Scientist: The target is NADH dehydrogenase [ubiquinone] 1 alpha subcomplex assembly factor 3 from Wickerhamomyces: MFTLRSIPSLSRTFHTFKPFHKQNVMESLDVLSGVNPPLNNIQSILPNGFIFSEGISVQDKSCLLIANRILEFKPDYKIINGFIVEFTPNSLGFLKLINPLPDLFIIGLGSKSRLLSETNTRFFNELGIKLEISDSKAGVRNFNLLATERPNQIGGIFLPPNV

The starting minibinder is: MKLVKKLILDDKIVEADEELLKESFKHFKSLFDIKKLYVIEEDEDTGEIKNFVVKGDNAEIEEIDEPDEENSIELVAELDAEELKEIIKN

Predicted starting complex, target first:
Amino acid sequence: MFTLRSIPSLSRTFHTFKPFHKQNVMESLDVLSGVNPPLNNIQSILPNGFIFSEGISVQDKSCLLIANRILEFKPDYKIINGFIVEFTPNSLGFLKLINPLPDLFIIGLGSKSRLLSETNTRFFNELGIKLEISDSKAGVRNFNLLATERPNQIGGIFLPPNV
Amino acid sequence: MKLVKKLILDDKIVEADEELLKESFKHFKSLFDIKKLYVIEEDEDTGEIKNFVVKGDNAEIEEIDEPDEENSIELVAELDAEELKEIIKN
């Protein structure tokens, strides 16, 4: 059981995570391990998911592609009348914790050409994030093209293609 | 997969901050199926950095020397505790 007698700090500062293992040998070891995650490149599209480079797959779940990483993503959302998608605030709130944010998010909204809700669109825009909305198959292909050119400027959120 | 989260806490992990960290871990575990949440605390006066990990079924907090950078995303944000509570709850 915890108590609430502490005095929290009144200020906050931004910090980048300090680079770990910055050594001459470190660069050689990365090369020797052979496989670096590419820029979240999508190799194959499955009916229920995606196969990324190096055989990493996400099936029956959404994915978040950010900072050259692939994360399984389990948002809560509704598909209104089959064509408007609205994520809950607590499914998108994590974006406030990311710095720097990508300039652009490519969002694939499943099997159909759907729209993102006005509420969600405003949330991204207020964070300074531009949007490209499409079905998930078109979205991942667009992500591959754009993220190759600008790897840390492009993010992706993709619902499974069969949703 | 691991989400690295940077929070600015006071000099100590206090009981209220521990509960918030545990709640945050449970939220991000549900959202991203992560196994660990890394927390970075910096002393505003000295700049000293302490690293912690939240992990396990009981959201156990453990001080560590260095985060495991494999499969992690650095989160760097200036937030107060009320903002974080709002982000993780609905």
């Amino acid at each position: 059981m915890f108590t609430l007698r502490s005095i929290p700090s009144l200020s906050r500062t931004f910090h980048t995570f300090k680079p770990f293992h910055k050594q001459n040998v470190m660069e050689s070891l990365d090369v020797l391990s052979g496989v670096n995650p590419p820029l979240n490149n999508i190799q194959s599209i499955l009916p229920n998911g995606f196969i990324f480079s190096e055989g990493i797959s996400v099936q029956d779940k959404s994915c978040l592609l950010i900072a050259n990483r692939i994360l399984e993503f389990k948002p809560d959302y509704k598909i209104i009348n089959g064509f408007i998608v609205e994520f809950t605030p607590n499914s998108l709130g994590f974006l406030k914790l990311i710095n720097p944010l990508p300039d652009l998010f490519i969002i694939g909204l499943g099997s159909k050409s759907r729209l993102l809700s006005e509420t969600n669109t405003r949330f991204f825009n207020e964070l300074g994030i531009k949007l490209e909305i499409s079905d998930s198959k078109a979205g991942v292909r667009n992500f591959n093209l754009l993220a190759t050119e600008r790897p840390n400027q492009i993010g992706g959120i993709f619902l499974p293609p069969n949703v | 997969m691991k989400l690295v989260k940077k929070l600015i806490l006071d000099d100590k992990i206090v009981e209220a901050d521990e509960e918030l960290l545990k709640e945050s871990f449970k939220h991000f575990k549900s959202l991203f199926d992560i196994k660990k949440l890394y927390v970075i605390e910096e002393d505003e006066d000295t700049g000293e950095i302490k690293n912690f990990v939240v992990k396990g079924d009981n959201a156990e907090i453990e001080e560590i020397d260095e985060p495991d950078e494999e499969n992690s995303i650095e989160l760097v944000a200036e937030l107060d505790a009320e903002e974080l509570k709002e982000i993780i709850k609905n």

Where do they meet?

Colleague: Mainly the binder's first helix and fifth strand face the target's strand around Leu71 and Phe73 and its helix from Asn90 to Leu97. All structures and binding outcomes here are computed, not measured.

Scientist: Binder loop residue Val14 has no steady contact. Helix residue Leu31 packs against target Phe73 and Ser91 and hydrogen-bonds to Lys74, backbone to backbone. Would V14W with L31P hurt the grip?

Colleague: Yes, predicted binding falls sharply, and no reliable pose emerges. Proline lacks a backbone NH and may disrupt the helix, though the tryptophan could contribute.

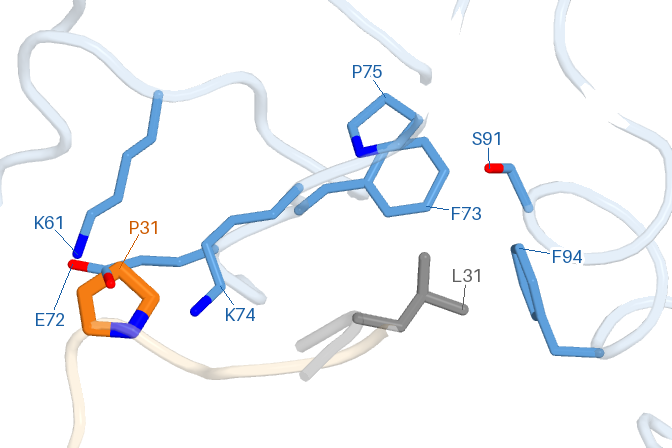
L31P overlaid on the earlier pose near target Phe73, Lys74 and Ser91, with the old side chain gray, the new orange and target residues blue. Throughout, dashed lines are the polar contacts of just the one model drawn; the text goes by what most predictions agree on, which may be fewer bonds.

Scientist: Would D80P in a loop and L84I in the second helix, both without steady contacts, tighten or loosen the grip?

Colleague: Neither, the prediction suggests. They still make none, and the shifted binder's Ala77 and Leu79 leave target Leu97, so those contacts may be dispensable. The starting design stays.

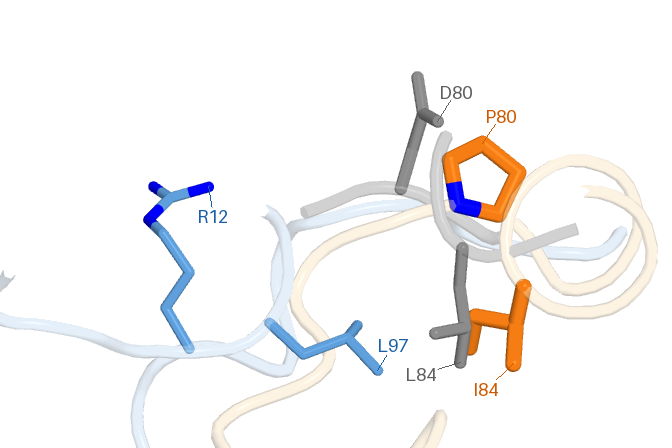
D80P and L84I with target Arg12 and Leu97.

Scientist: Strand residue Lys6 has no steady contact, while helix residue Phe28 rests on target Leu97. With K6L and F28A, would binding remain the same?

Colleague: No, it is predicted to drop steeply, with no dependable pose. Alanine probably leaves a cavity beside that leucine, but the replacements aren't separated.

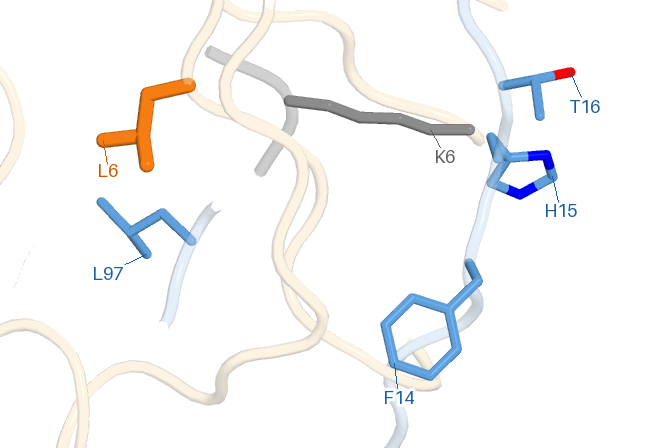
K6L overlaid on the earlier pose near target Phe14, His15 and Thr16.

Scientist: Would E18M in the first helix and E44D in a loop hurt? Neither glutamate holds the target.

Colleague: No, predicted binding holds steady. Neither gains a partner, and a shift costs binder Ser30 its hydrogen bond to target Lys74. Neither is kept.

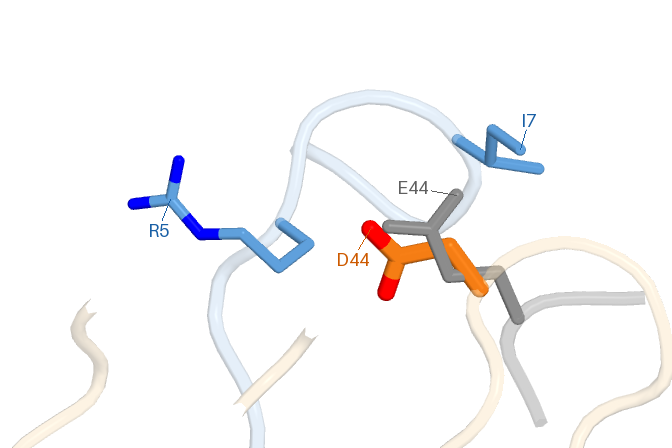
E44D near target Arg5 and Ile7, with the old binder overlaid on the new pose.

Scientist: Second-helix Ile87 nestles against target Gly93, Lys96 and Leu97, while Lys22 and Glu44 lack steady contacts. Would K22F, E44D and I87F tighten or loosen things?

Colleague: Loosen them greatly, in a prediction with no trustworthy pose. E44D seemed tolerated before, so suspicion falls on the phenylalanines. A ring at 87 may crowd the target helix.

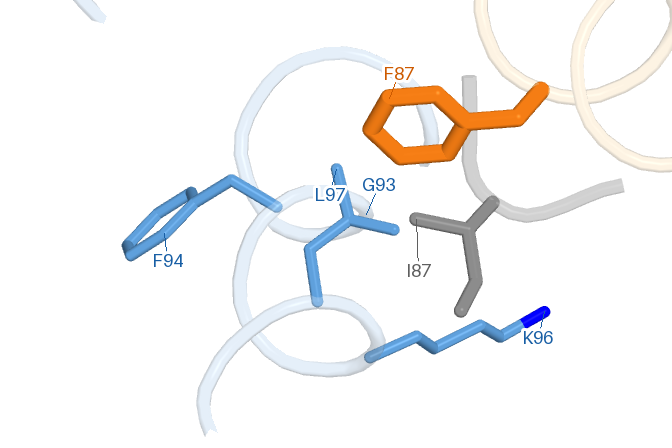
I87F with target Gly93, Phe94, Lys96 and Leu97.

Scientist: If L31Y, at the leucine against target Phe73 and Ser91, were the only difference, would binding remain the same?

Colleague: No, predicted binding decreases. Tyrosine keeps the backbone bond to target Lys74, hydrogen-bonds to Asp76 and packs on Asn90 and Ser91, but leaves Phe73. Binder Ile73 gains target Ile66, while binder His27 and Ser30 lose their hydrogen bonds. Leucine's shape probably seats the helix better.

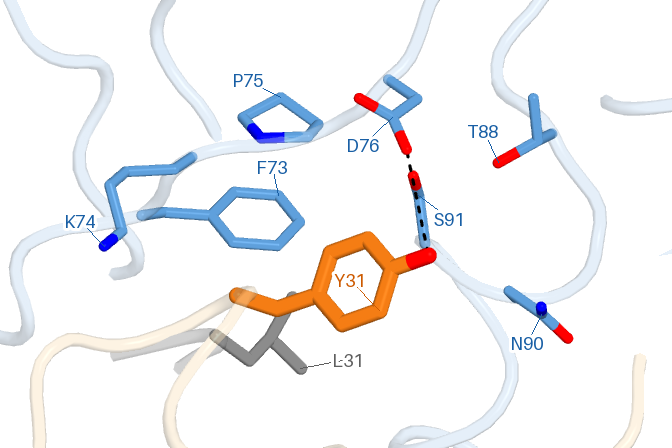
L31Y with target Phe73, Asp76, Asn90 and Ser91.

Scientist: Would L31V there hurt, together with E15F at a loop position without steady contacts?

Colleague: Yes, modelled binding weakens. Phe15 finds no partner. Valine keeps target Phe73 and Lys74 but loses Ser91, and the binder's His27 and Ser30 bonds go again. Valine is shorter and less suited to helices, which may matter, though E15F isn't excluded.

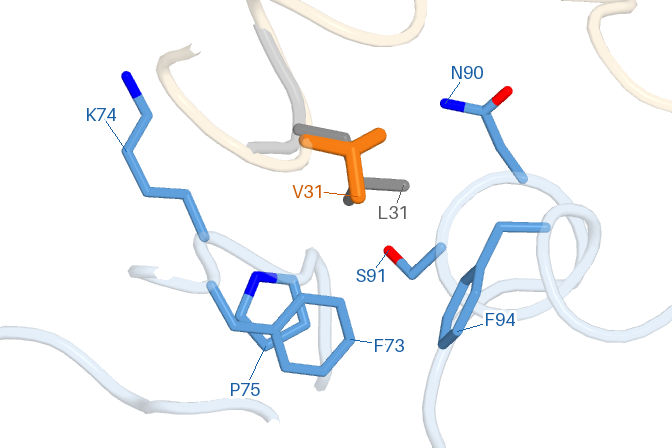
L31V with target Phe73, Lys74 and Ser91.

Scientist: Binder loop residue Asp33 lies near target Glu72, loop residue Ala59 has no steady contact, and strand residue Val76 bonds backbone to backbone with target Leu97. Would D33G, A59P and V76I tighten or loosen the grip?

Colleague: Tighten it, as predicted, making this the best design so far. Gly33 grazes target Glu72 and Lys74, Pro59 finds no partner, and Ile76 keeps the backbone bond. Removing repulsion between negative charges is a plausible reason, but none of the replacements is isolated. All carry forward.

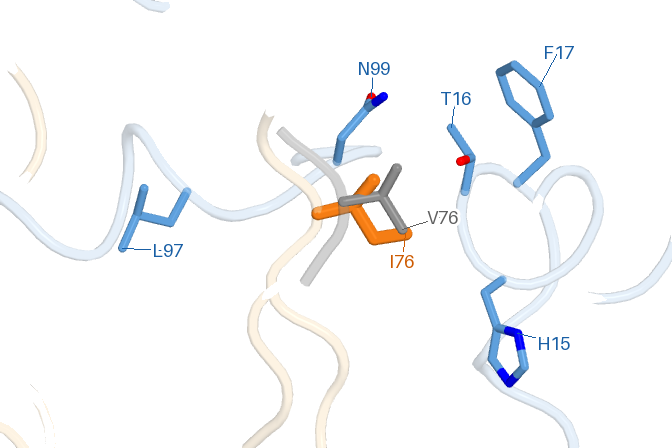
V76I near target Leu97 and Asn99, with the old binder overlaid on the new pose.

Scientist: Binder loop residue Ser72 hydrogen-bonds through its backbone to target Arg69. With S72G alone, would binding remain the same?

Colleague: No, it is expected to decrease. That bond disappears, as does binder Ile76's bond to target Leu97. Glycine's flexibility may unsettle the strand that follows.

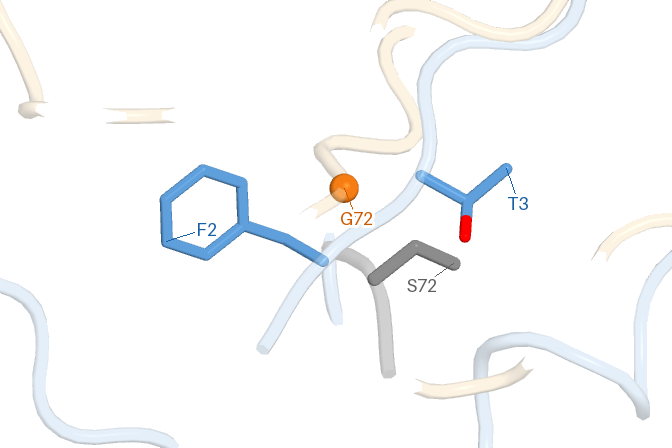
S72G near target Phe2 and Thr3, with the old binder overlaid on the new pose.

Scientist: Would F28L, at the ring on target Leu97, hurt alongside K36N and D65I, at strand and loop positions without steady contacts?

Colleague: Yes, predicted binding weakens greatly, with no credible pose. Leucine may not fill the ring's space, though the other replacements could disturb the fold.

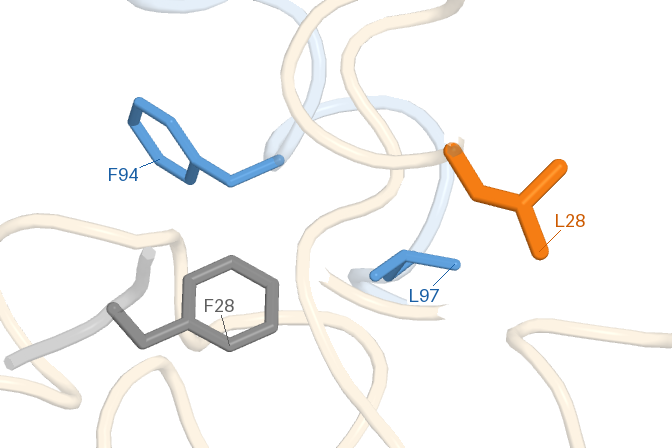
F28L overlaid on the earlier pose near target Phe94 and Leu97.

Scientist: Would F28Y and L31H, at the residues against target Leu97 and Phe73 respectively, tighten or loosen the grip?

Colleague: Loosen it severely, by prediction, and the pose is unresolved. Both bring polar groups to a largely hydrophobic surface, where burial is probably costly. Either could be responsible.

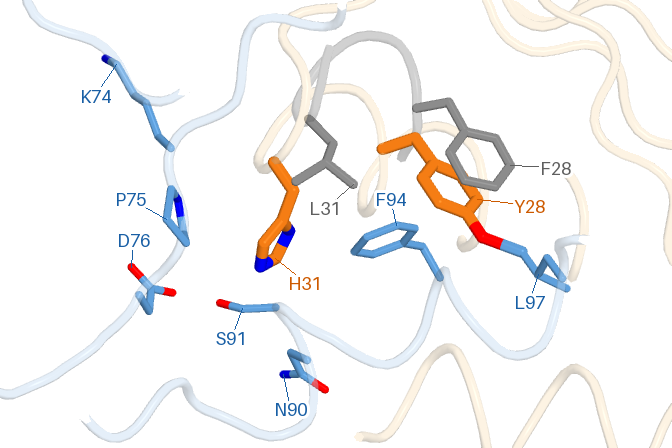
L31H and F28Y with target Lys74, Ser91, Phe94 and Leu97.

Scientist: Binder strand residue Leu75 lies against target Leu97 and Ile98, and loop residue Glu66 has no steady contact. With E66L and L75Y, would binding remain the same?

Colleague: No, computed binding decreases. The binder sits differently, with Tyr75 only brushing target Leu97 and Leu66 still unengaged. Tyrosine may be too bulky here, though it isn't tried alone.

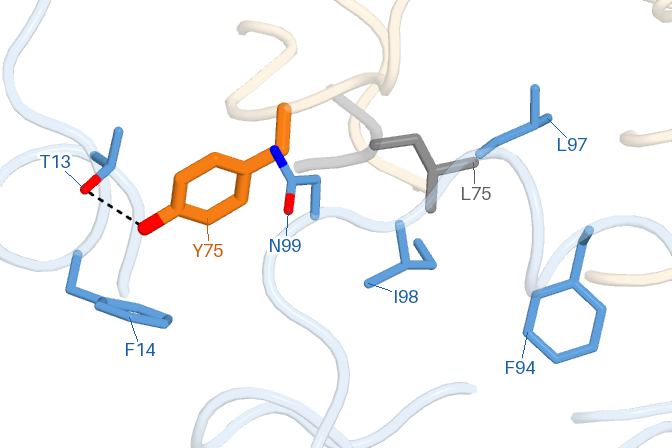
L75Y with target Phe94, Leu97 and Ile98.

Scientist: Binder helix residue Lys29 just grazes target Lys74. Would K29F hurt?

Colleague: Yes, predicted binding weakens. The pose shifts, yet phenylalanine grazes the same lysine, so the contacts don't explain it.

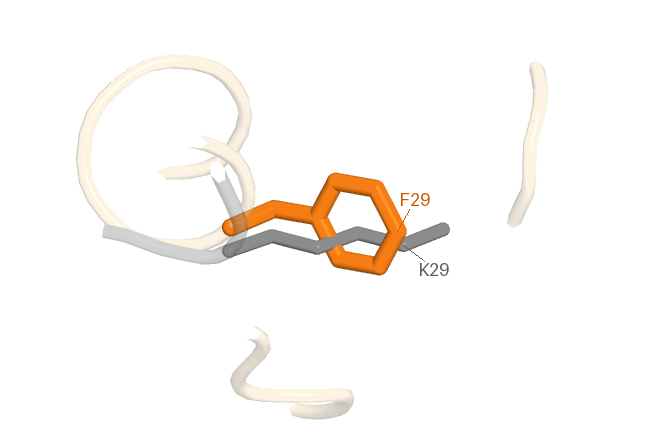
K29F, with no target residue close enough to draw.

Scientist: Helix residue Phe32 packs among target Leu64, Leu71, Phe73 and Phe94, strand residue Ala77 meets target Leu97, and Glu66 has no partner. Would F32L, E66D and A77Q tighten or loosen the grip?

Colleague: Loosen it drastically, in a prediction that yields no convincing pose. Leucine may underfill that hydrophobic pocket, although glutamine at 77 could also fit poorly.

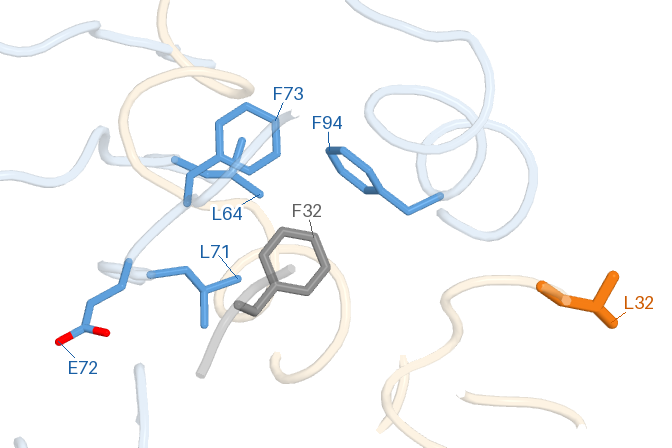
F32L overlaid on the earlier pose near target Leu64, Leu71, Phe73 and Phe94.

Scientist: Binder loop residue Glu69 lightly touches target Arg69. If E69D were the only difference, would binding remain the same?

Colleague: No, predicted binding increases greatly, and this becomes the best design so far. The binder adopts a different pose, in which Asp69 has no steady contact. The shorter side chain might reshape the loop, but its contacts don't explain the gain.

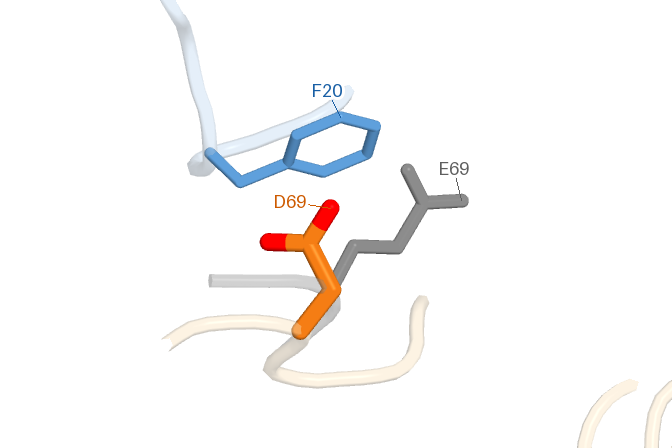
E69D near target Phe20, with the old binder overlaid on the new pose.

Scientist: Strand residue Glu41 has no steady contact, and Ala77 now only skims target Leu97. Would E41Q with A77S hurt?

Colleague: No, predicted binding improves, so both join the best design so far. The pose shifts, but Gln41 remains unengaged and Ser77 still skims that leucine, leaving the cause unclear.

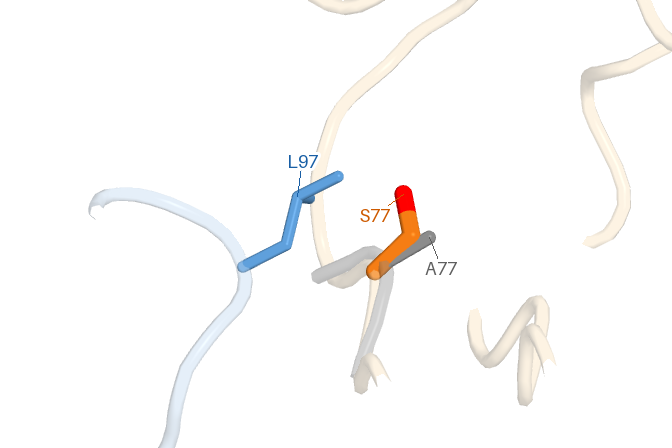
A77S near target Leu97, with the old binder overlaid on the new pose.

Scientist: Phe32 occupies its pocket, and binder loop residue Leu79 rests on target Leu97. Would F32L with L79Y tighten or loosen the grip?

Colleague: Loosen it considerably, as modelled. Leu32 keeps target Phe73 and Phe94 but loses Leu64 and Leu71, and Tyr79 makes no steady contact. Binder Leu31 gains target Phe94 and the two chains' Asn90 residues hydrogen-bond, while binder Met1 leaves target Ile56. An underfilled pocket fits both F32L designs, though neither isolates it.

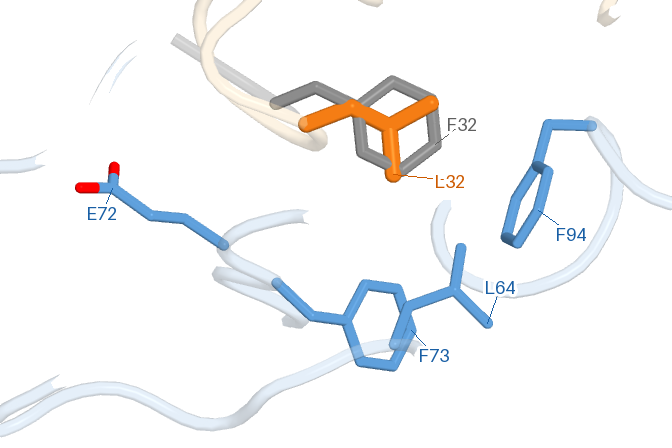
F32L near target Leu64, Phe73 and Phe94, with the old binder overlaid on the new pose.

Scientist: Which design is best overall?

Colleague: The one carrying D33G, E41Q, A59P, E69D, V76I and A77S, predicted to bind far better than the start, with a confidently modelled interface: MKLVKKLILDDKIVEADEELLKESFKHFKSLFGIKKLYVIQEDEDTGEIKNFVVKGDNPEIEEIDEPDDENSIELISELDAEELKEIIKN

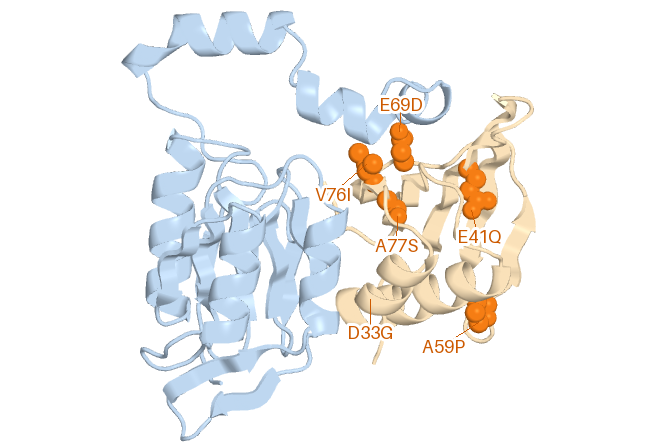
The final complex, with the target pale blue, the binder pale orange and changed side chains as orange spheres.

Scientist: So what does this target want?

Colleague: The predictions favor close hydrophobic packing: binder Phe32 in the pocket between target Leu64, Leu71, Phe73 and Phe94, Leu31 against target Phe73, and aliphatic Leu75 and Ile87 around target Leu97. Binder Phe28 seems worth keeping, though it is never changed alone.

Backbone hydrogen bonds join binder Ser30 and Leu31 to target Lys74, Ser72 to target Arg69, and Ile76 to target Leu97. In the final model, binder Met1, Leu3 and Val4 also cover the target around Ile56 and Ile70, while Lys5 forms a salt bridge with target Glu72.

The predictions also favor aspartate at binder position 69 and, tentatively, no negative charge at 33. They argue against glycine at 72, phenylalanine at 29, and resizing the hydrophobic anchors or making them polar.